The target is phosphoribosylglycinamide formyltransferase 1 from Pyrinomonadaceae bacterium; the sequence shown may be one domain of it.

Target sequence: MRIIKKPLLDAFAGRIINIHPALLPSFPGLNVQKKALEWGVKFSGCTVHFVDDTVDGGPIIVQAAVPVLDDDTPEKLAERILKEEWRIYTEAINLVLSGKYKIDGRRVIRTDG

Binder starting sequence: MSKSKEKIKKVAIVITSDVDEDGYVRVIFAALYEDGGTETYMVEVPDSEESEDKFMEILLNGTDIEKFRKNFKVKELNQ

Co-folded model of the target and the binder:
């Protein structure tokens, strides 16, 4: 949303993360589950990434893949993905708070194992 | 129980990309305290420029959980 403004980006550089219900770079933006089903992907998922001044473009911290089932609706797929979102956002928070990583270009590389 | 009296060492902010059914943006605020303790809160921010500006103002001016509680609905996310 529009809560991310330049003063916030400057004050919390490297500490703002977002979770998106797709395997970025695939399906950025809105209506992700409908787009994924219409495209016929067999795996979708969710992505946690750093927020910078671009839309959905910051370095990826962690992703979780979720199977797309033959009987999925957008709602069923979203619910299955949501379960993984809660798991991986926690992993990402712990990483950011620990500081045990480095950013090499677009790569987030964990430094303690 | 809140640890708002302890000094905060580091803060991570998680912004979800969805608005819930009631029109709120859910923002997860995670604090690491100087004593090594952590607390995680969900702050429900109405999807409006006024509410988003207020959230940002509070966050930039010391990140005090009680100020969030005065202005927004806050849920503690204890495991």
């Amino acid at each position: 949303m529009r809560i991310i403004k330049k003063p916030l980006l400057d004050a919390f550089a490297g500490r703002i993360i977002n979770i998106h219900p797709a395997l970025l770079p695939s399906f950025p933006g809105l209506n992700v589950q409908k787009k994924a089903l219409e495209w016929g992907v067999k795996f979708s998922g969710c992505t946690v990434h750093f927020v910078d001044d671009t839309v959905d473009g910051g370095p990826i911290i962690v992703q979780a893949a979720v199977p797309v089932l033959d009987d999925d609706t957008p709602e069923k797929l979203a619910e299955r993905i949501l379960k993984e979102e809660w798991r991986i956002y926690t992993e990402a928070i712990n990483l950011v708070l620990s500081g045990k990583y480095k950013i090499d270009g677009r790569r987030v590389i964990r430094t303690d194992g | 129980m809140s640890k708002s009296k302890e000094k905060i060492k580091k803060v991570a902010i998680v912004i979800t990309s969805d608005v819930d059914e009631d029109g709120y943006v859910r923002v997860i605020f995670a604090a690491l305290y100087e004593d090594g303790g952590t607390e995680t809160y969900m702050v429900e921010v109405p999807d409006s420029e006024e509410s988003e500006d207020k959230f940002m103002e509070i966050l930039l001016n010391g990140t005090d959980i009680e100020k969030f509680r005065k202005n927004f609905k806050v849920k503690e996310l204890n495991q």

All structures and binding outcomes here are computed predictions; none come from measurements.

## Design 1: I28F, E49M, M56G

Three swaps are made together in the binder: I28F in strand 2, and E49M and M56G in helix 1. Explain how they change binding to the target.

Result: They are predicted to leave binding about as it is, so the starting sequence remains the parent sequence. Neither the parent nor this design has a reliably modelled placement on the target, so no contacts can be compared. The three swaps differ in kind: a larger aromatic ring, a lost negative charge and a lost side chain. Any opposing effects among them cannot be separated.

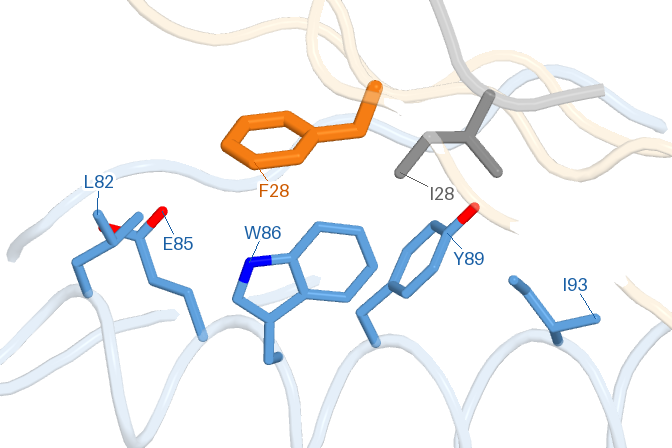
Close-up of I28F, with the old side chain in gray, the new one in orange and target residues L82, E85, W86, Y89 and I93 in blue. Each close-up shows one of several predicted models, with close polar atoms joined by dashes; the description keeps to bonds found in a majority of the models.

## Design 2: I13P

I13 sits in the binder's strand 1. Does replacing it with proline reduce how well the binder holds onto the target?

Result: Yes, the predicted hold is reduced, and the parent sequence stays as it was. The modelled placement is uncertain before and after, so contacts offer no explanation. A reasonable inference is that proline, which is rigid and lacks a backbone N–H, disturbs the strand.

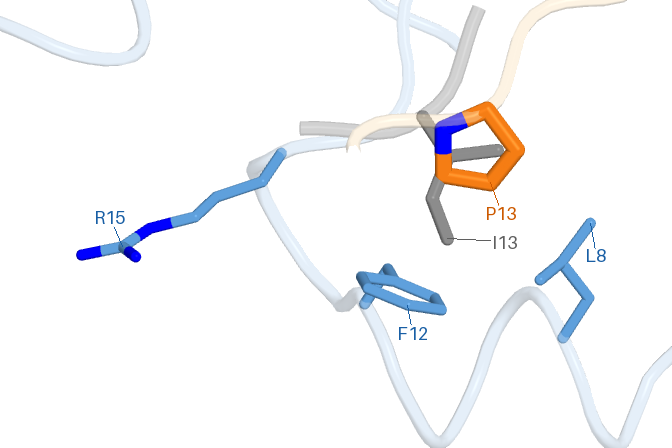
Close-up of I13P with target residues L8, F12 and R15.

## Design 3: F55D

F55 sits in the binder's helix 1. Is the binder with F55D better or worse at binding the target than the parent sequence?

Result: Worse, by prediction, and the swap is not kept. There is still no dependable placement from which to read contacts. The swap trades a large aromatic side chain for a small, negatively charged one, so the likely cost is lost greasy surface.

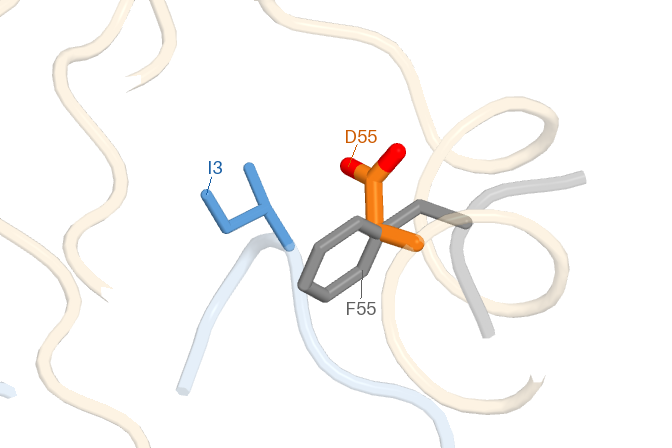
Close-up of F55D with target residue I3.

## Design 4: E52K

E52 is also in helix 1 of the binder. Explain how E52K changes binding to the target.

Result: It is predicted to erode binding, so the parent sequence is unchanged. With no trustworthy pose on either side of the swap, the cause has to be inferred from charge alone. The target's first residues, MRIIKK, are rich in positive charge, and lysine replaces a negative side chain with another positive one.

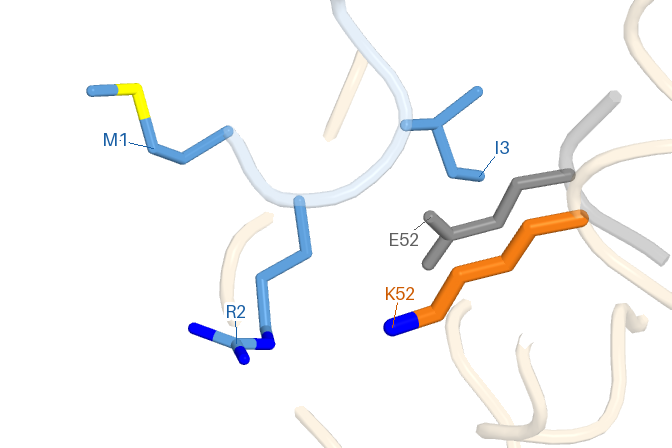
Close-up of E52K with target residues M1, R2 and I3.

## Design 5: F55G, L77V

This pair removes the side chain of F55 in helix 1 and trims L77 in a loop near the binder's C-terminus. Does it reduce the hold on the target?

Result: Yes, the hold is predicted to weaken, and neither swap is carried forward. The models again give no settled contacts to compare. Losing the phenylalanine ring is a plausible cause, in line with F55D, but L77V changes at the same time and its share is unknown.

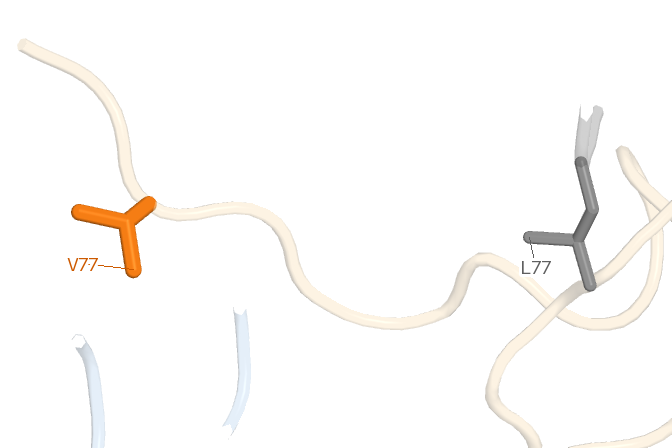
Close-up of L77V, with the old binder laid onto the new pose; no target residue is close enough to be drawn.

## Design 6: A12V

A12 sits in the binder's strand 1. Does A12V leave the binder binding the target better or worse than the parent sequence?

Result: Better, according to the prediction, and A12V joins the parent sequence. A confident placement now appears, with V12 resting against target I17, V96 and L97. The old alanine had no reliable contacts to compare. Valine's extra greasy bulk probably suits these three hydrophobic neighbors.

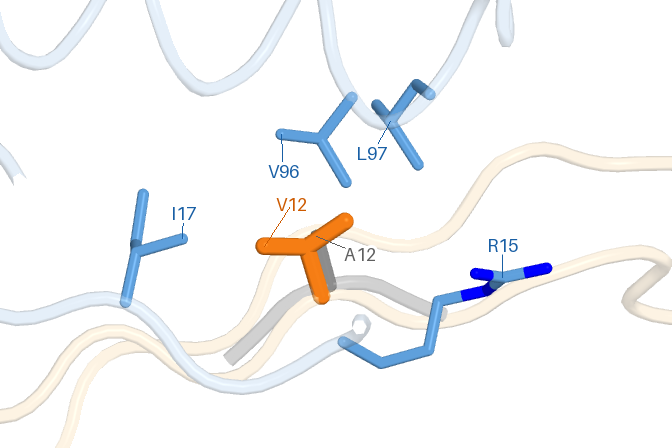
Close-up of A12V with target residues R15, I17, V96 and L97.

## Design 7: D47P, E52T

D47 lies in a binder loop and E52 in helix 1. Explain how swapping both changes binding.

Result: Binding is predicted to erode, and the parent sequence stands. In the parent, D47 and E52 each form a salt bridge with target R2, and E52 also lies against target R2 and I3. After the swaps, the confident placement is gone. Removing two negative charges that face one arginine is a likely reason, though the pair does not show which loss matters more.

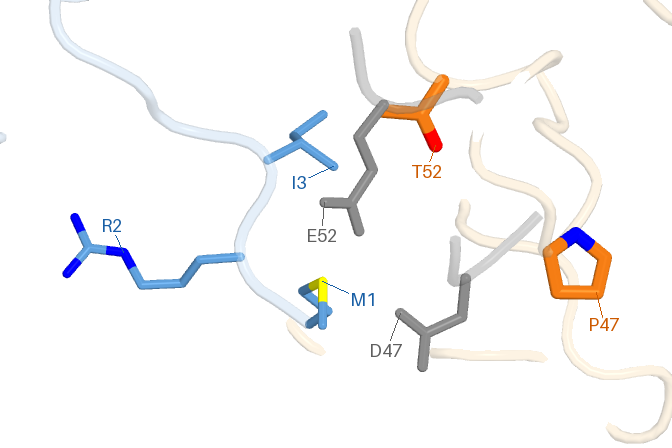
Close-up of E52T and D47P with target residues M1, R2 and I3.

## Design 8: D18R, D47E, M56E

Two loop swaps, D18R and D47E, come with M56E in helix 1 of the binder. Do they reduce how well the binder holds the target?

Result: No, the hold is predicted to become firmer, and all three swaps enter the parent sequence. R18 gains a salt bridge with target E85, where D18 had no lasting contact. E47 loses D47's bridge to target R2, E56 still touches target L8 as M56 did, and binder L60 lets go of target F12. The new opposite-charge pair may help, but the swaps are not tested apart.

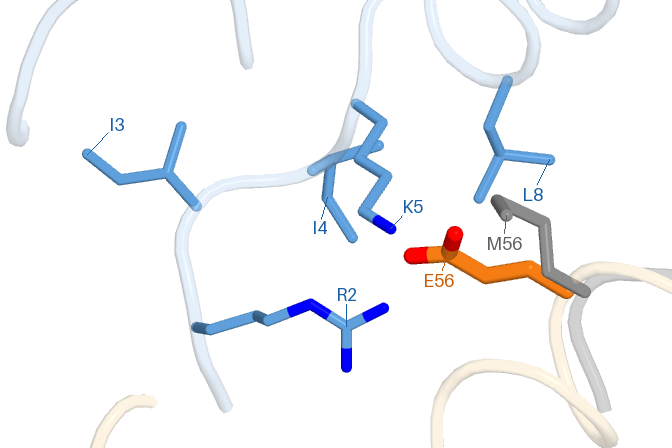
Close-up of M56E with target residues R2, I3, I4, K5 and L8.

## Design 9: S17H, L32I

S17 sits in a binder loop and L32 in strand 2. With S17H and L32I, is binding better or worse than for the parent sequence?

Result: Worse, as modelled, and the parent sequence is kept. S17 makes only light contact with target N18, I19 and H20, while H17 forms a hydrogen bond to target N18. I32 keeps L32's contact with target L97. On paper nothing is lost, so these contacts do not explain the result.

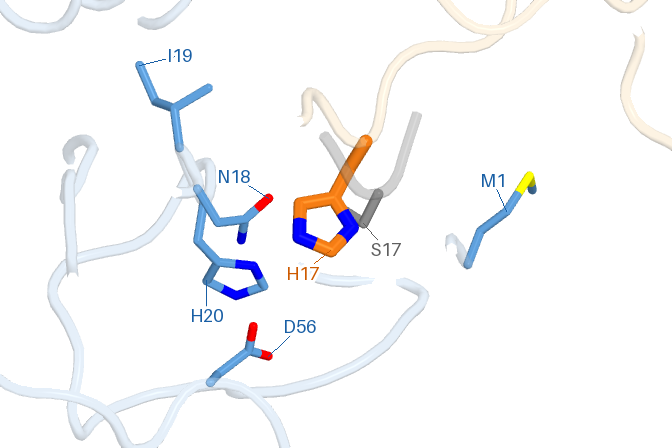
Close-up of S17H with target residues M1, N18, I19, H20 and D56.

## Design 10: I15S, V27T

I15 is in strand 1 of the binder and V27 in strand 2. Explain how this pair of swaps changes binding.

Result: It is predicted to erode binding, and neither swap is kept. I15 nestles against target I4, N18 and V51, and its backbone hydrogen-bonds with target I17 and I19. S15 gains a hydrogen bond to target N18 but loses the greasy contacts and the backbone bond with I19. Residue 27 has no lasting target contact either way, and binder L32 leaves target L97. Serine is probably too small and polar here.

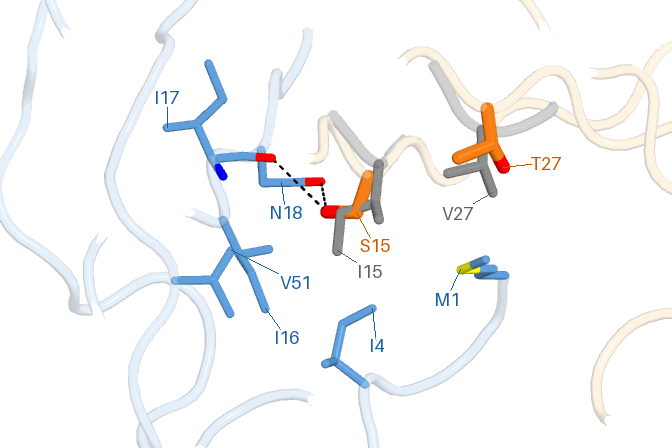
Close-up of I15S and V27T with target residues M1, I4, I16, I17, N18 and V51.

## Design 11: V14L, A31L

V14 sits in the binder's strand 1 and A31 in strand 2. Do these two enlargements reduce the hold on the target?

Result: No, the hold is predicted to tighten, and both become part of the parent sequence. V14 meets target I17 and I93; L14 keeps both and adds target Y89. Residue 31 has no steady contact before or after, and binder L32 loses target L97. The longer leucine at 14 is the likelier contributor, though A31L is not ruled out.

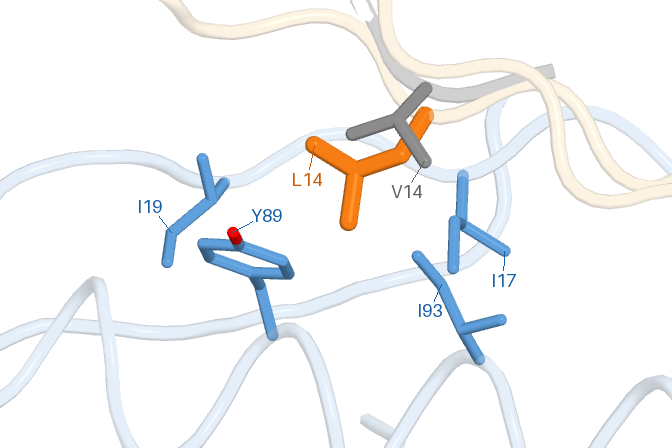
Close-up of V14L with target residues I17, I19, Y89 and I93.

## Design 12: E56A

E56 is in helix 1 of the binder. Does E56A leave binding better or worse than the parent sequence?

Result: Neither; predicted binding looks about equal, and the parent sequence keeps E56. The glutamate touches target P7 and L8, while the alanine touches only L8. Binder F55 also loses target L8, but V11 gains target F12. These small losses and the gain may roughly cancel.

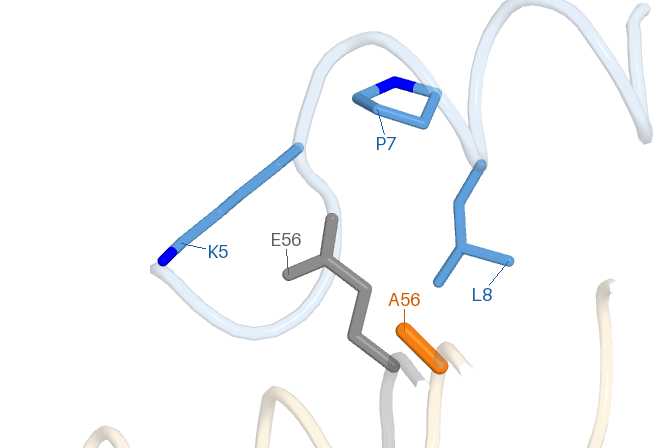
Close-up of E56A with target residues K5, P7 and L8.

## Design 13: K10H, I13Q, E56M

K10 and I13 lie in strand 1 of the binder, and E56 in helix 1. Explain how changing all three affects binding.

Result: The swaps are predicted to erode it severely, and the parent sequence stands. K10 sits near the like-charged target R15, yet it also lies along R15 and L97 and hydrogen-bonds to the backbone of V96 and L97. I13 fills space beside target F12 and I16, while its backbone bonds with R15 and I17. E56 touches P7 and L8. The confident placement of all three is lost. Polar glutamine probably suits I13's greasy surroundings poorly, but the blame cannot be divided.

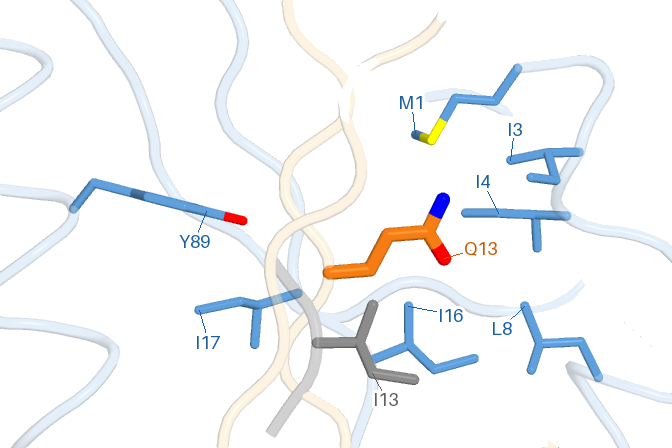
Close-up of I13Q with target residues M1, I3, I4, L8, I16, I17 and Y89.

## Design 14: S17G, I28L, A30P

S17 is in a binder loop; I28 and A30 are in strand 2. Do these three swaps reduce how well the binder holds on?

Result: Yes, the predicted hold is greatly reduced, and none is kept. S17's side chain hydrogen-bonds to target N18 and to the backbone of I19, and its own backbone also bonds with I19. I28 rests on target Y89 and A30 on L97. No reliable placement survives. Rigid proline within a strand is one likely culprit, but the others change too.

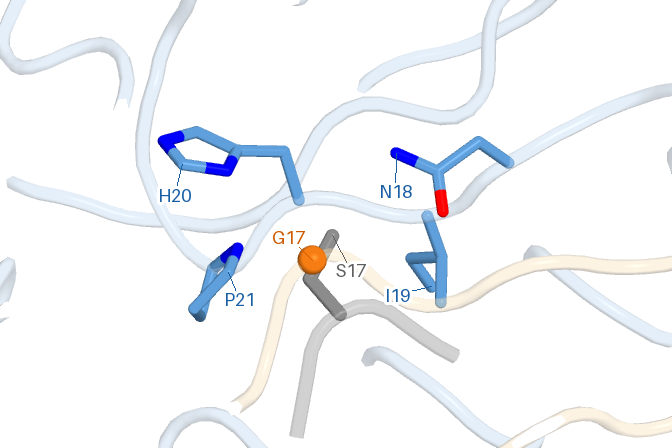
Close-up of S17G with target residues N18, I19, H20 and P21.

## Design 15: A30G

A30, in the binder's strand 2, is swapped alone for glycine. Is binding better or worse than for the parent sequence?

Result: Better, on the computed evidence, and A30G is carried forward. A30 rests on target L97, whereas G30 only grazes I93 and L97. The contact becomes lighter while the prediction improves, so contacts do not account for the gain.

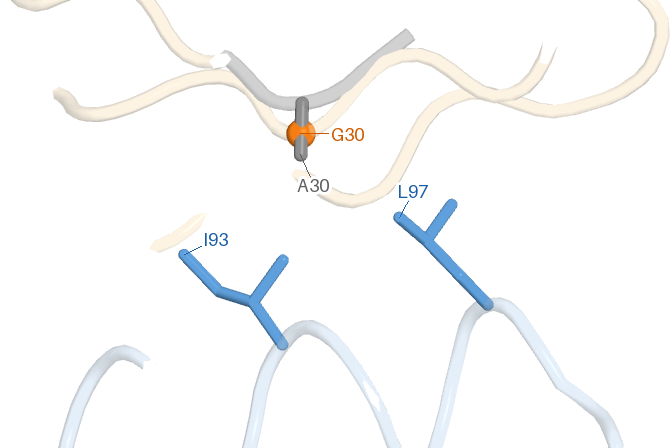
Close-up of A30G with target residues I93 and L97.

## Design 16: V12T, E47D

V12 sits in strand 1 of the binder and E47 in a loop. Explain how the two swaps change binding.

Result: They are predicted to erode binding badly, and the parent sequence is retained. V12 touches target I17, V96 and L97; T12 loses I17. D47 gains a salt bridge with target R2 that E47 lacks. Elsewhere, K10 loses its bond to the backbone of L97, while several greasy contacts come and go. Threonine's polar group probably fits the hydrophobic surroundings less well, though the pair is not separated.

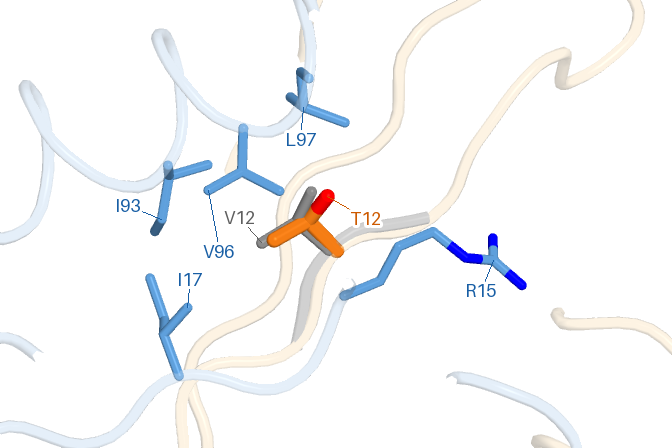
Close-up of V12T with target residues R15, I17, I93, V96 and L97.

## Design 17: T16D, T40M

T16 lies in the binder's strand 1 and T40 in strand 3. Do T16D and T40M reduce the hold on the target?

Result: No, the hold is predicted to become firmer, and both swaps are carried forward. T16 lightly touches target N18 and I19; D16 sits more firmly against I19 but close to the like-charged E85. T40 has no lasting contact, while M40 reaches target Y89. Binder L14, R18 and I28 also gain I19, P21 and I93. Methionine's greasy reach is a plausible help, but the pair shares the credit.

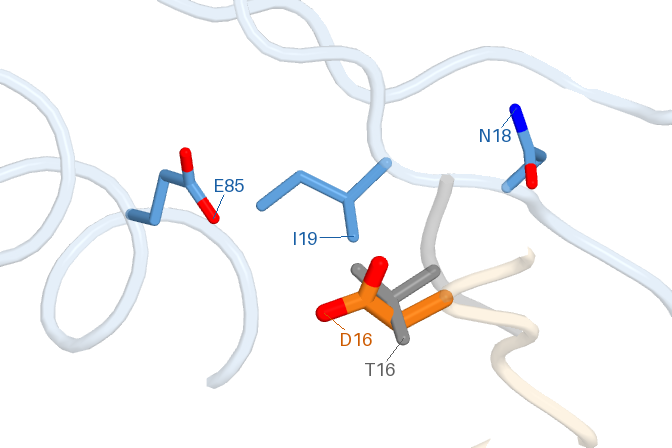
Close-up of T16D with target residues N18, I19 and E85.

## Design 18: N71Y

N71 is in helix 2 of the binder. Does N71Y leave binding better or worse than the parent sequence?

Result: Neither; the two are predicted to bind about equally, and N71 stays. Neither asparagine nor tyrosine makes a lasting contact with the target, which fits the flat result.

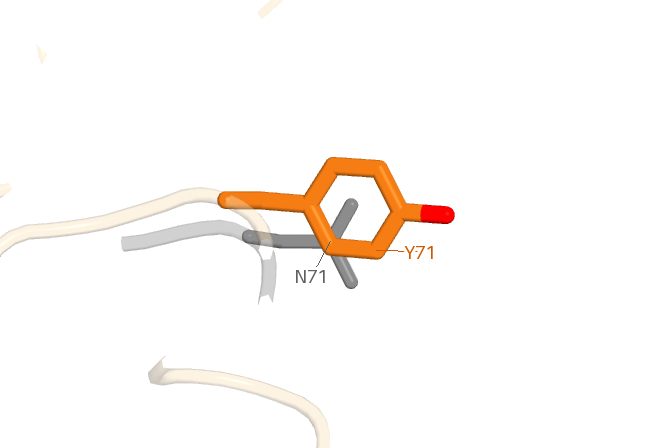
Close-up of N71Y; no target residue is close enough to be drawn.

## Design 19: V25R, E52I, E66K

These swaps fall in strand 2, helix 1 and helix 2 of the binder, respectively. Explain how they change binding together.

Result: Together they are predicted to boost it, and all three enter the parent sequence. R25 gains contact with target I3, I52 keeps E52's contact with I3, and residue 66 touches nothing lasting either way. Binder V11, S17 and M40 gain target F12, H20 and I93, while F55 loses L8 and E56 loses P7. Greasy isoleucine suits I3, but no single swap can claim the gain.

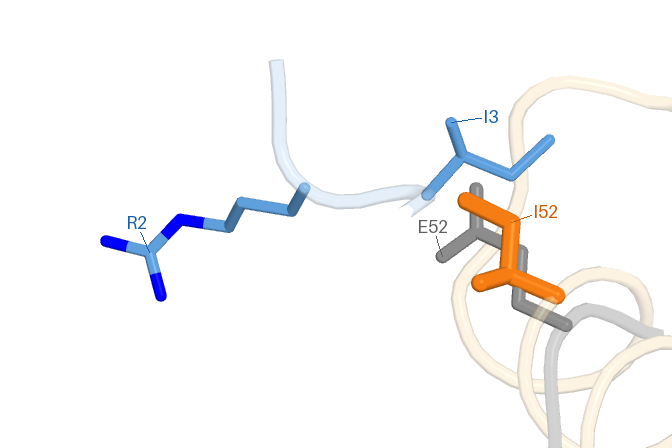
Close-up of E52I with target residues R2 and I3.

## The final sequence

Design 19 is the overall best, predicted to bind far better than the starting sequence, with a confidently modelled interface.

Final binder sequence: MSKSKEKIKKVVILIDSRVDEDGYRRVIFGLLYEDGGTEMYMVEVPESEESIDKFEEILLNGTDIKKFRKNFKVKELNQ

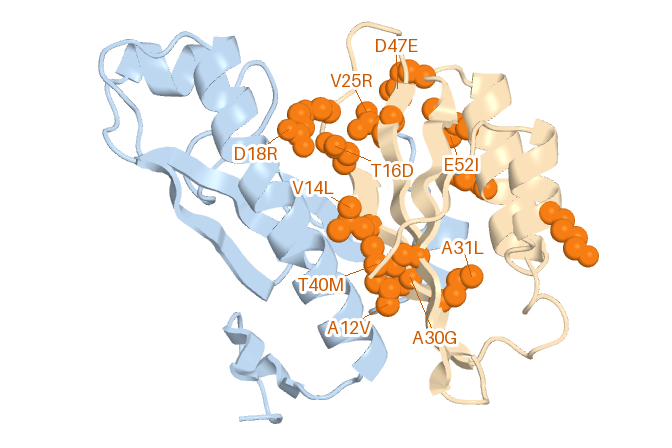
The whole final complex, with the target in pale blue, the binder in pale orange and the side chains that differ from the start as orange spheres.

## What this target wants from a binder

The predictions favor a greasy strand 1. Binder V12, I13 and L14 cover target F12, I16, I17, Y89, I93, V96 and L97, and I15 covers I3 and I4. Valine beats alanine at 12 in a clean comparison. Proline at 13 is predicted to hurt on its own; polar swaps at 12, 13 and 15 appear only in losing combinations, so that warning is softer. The backbones of I13 and I15 also bond to the target strand.

Around this core, I28 and M40 add greasy contact with Y89 and I93. In helix 1, F55 and I52 meet I3, while L59 and L60 cover P7, L8 and F12. F55 should stay large and greasy: aspartate is predicted to hurt alone. At 52, lysine is predicted to hurt, whereas isoleucine belongs to a winning trio. Position 56 looks forgiving, since alanine changes little.

Charge is best matched at the edges. R18 pairs with target E85, and E49 and D53 pair with K5. S17 is worth keeping, as both designs that replace it lose, though never by that swap alone. Glycine is favored at 30, for reasons the contacts leave open.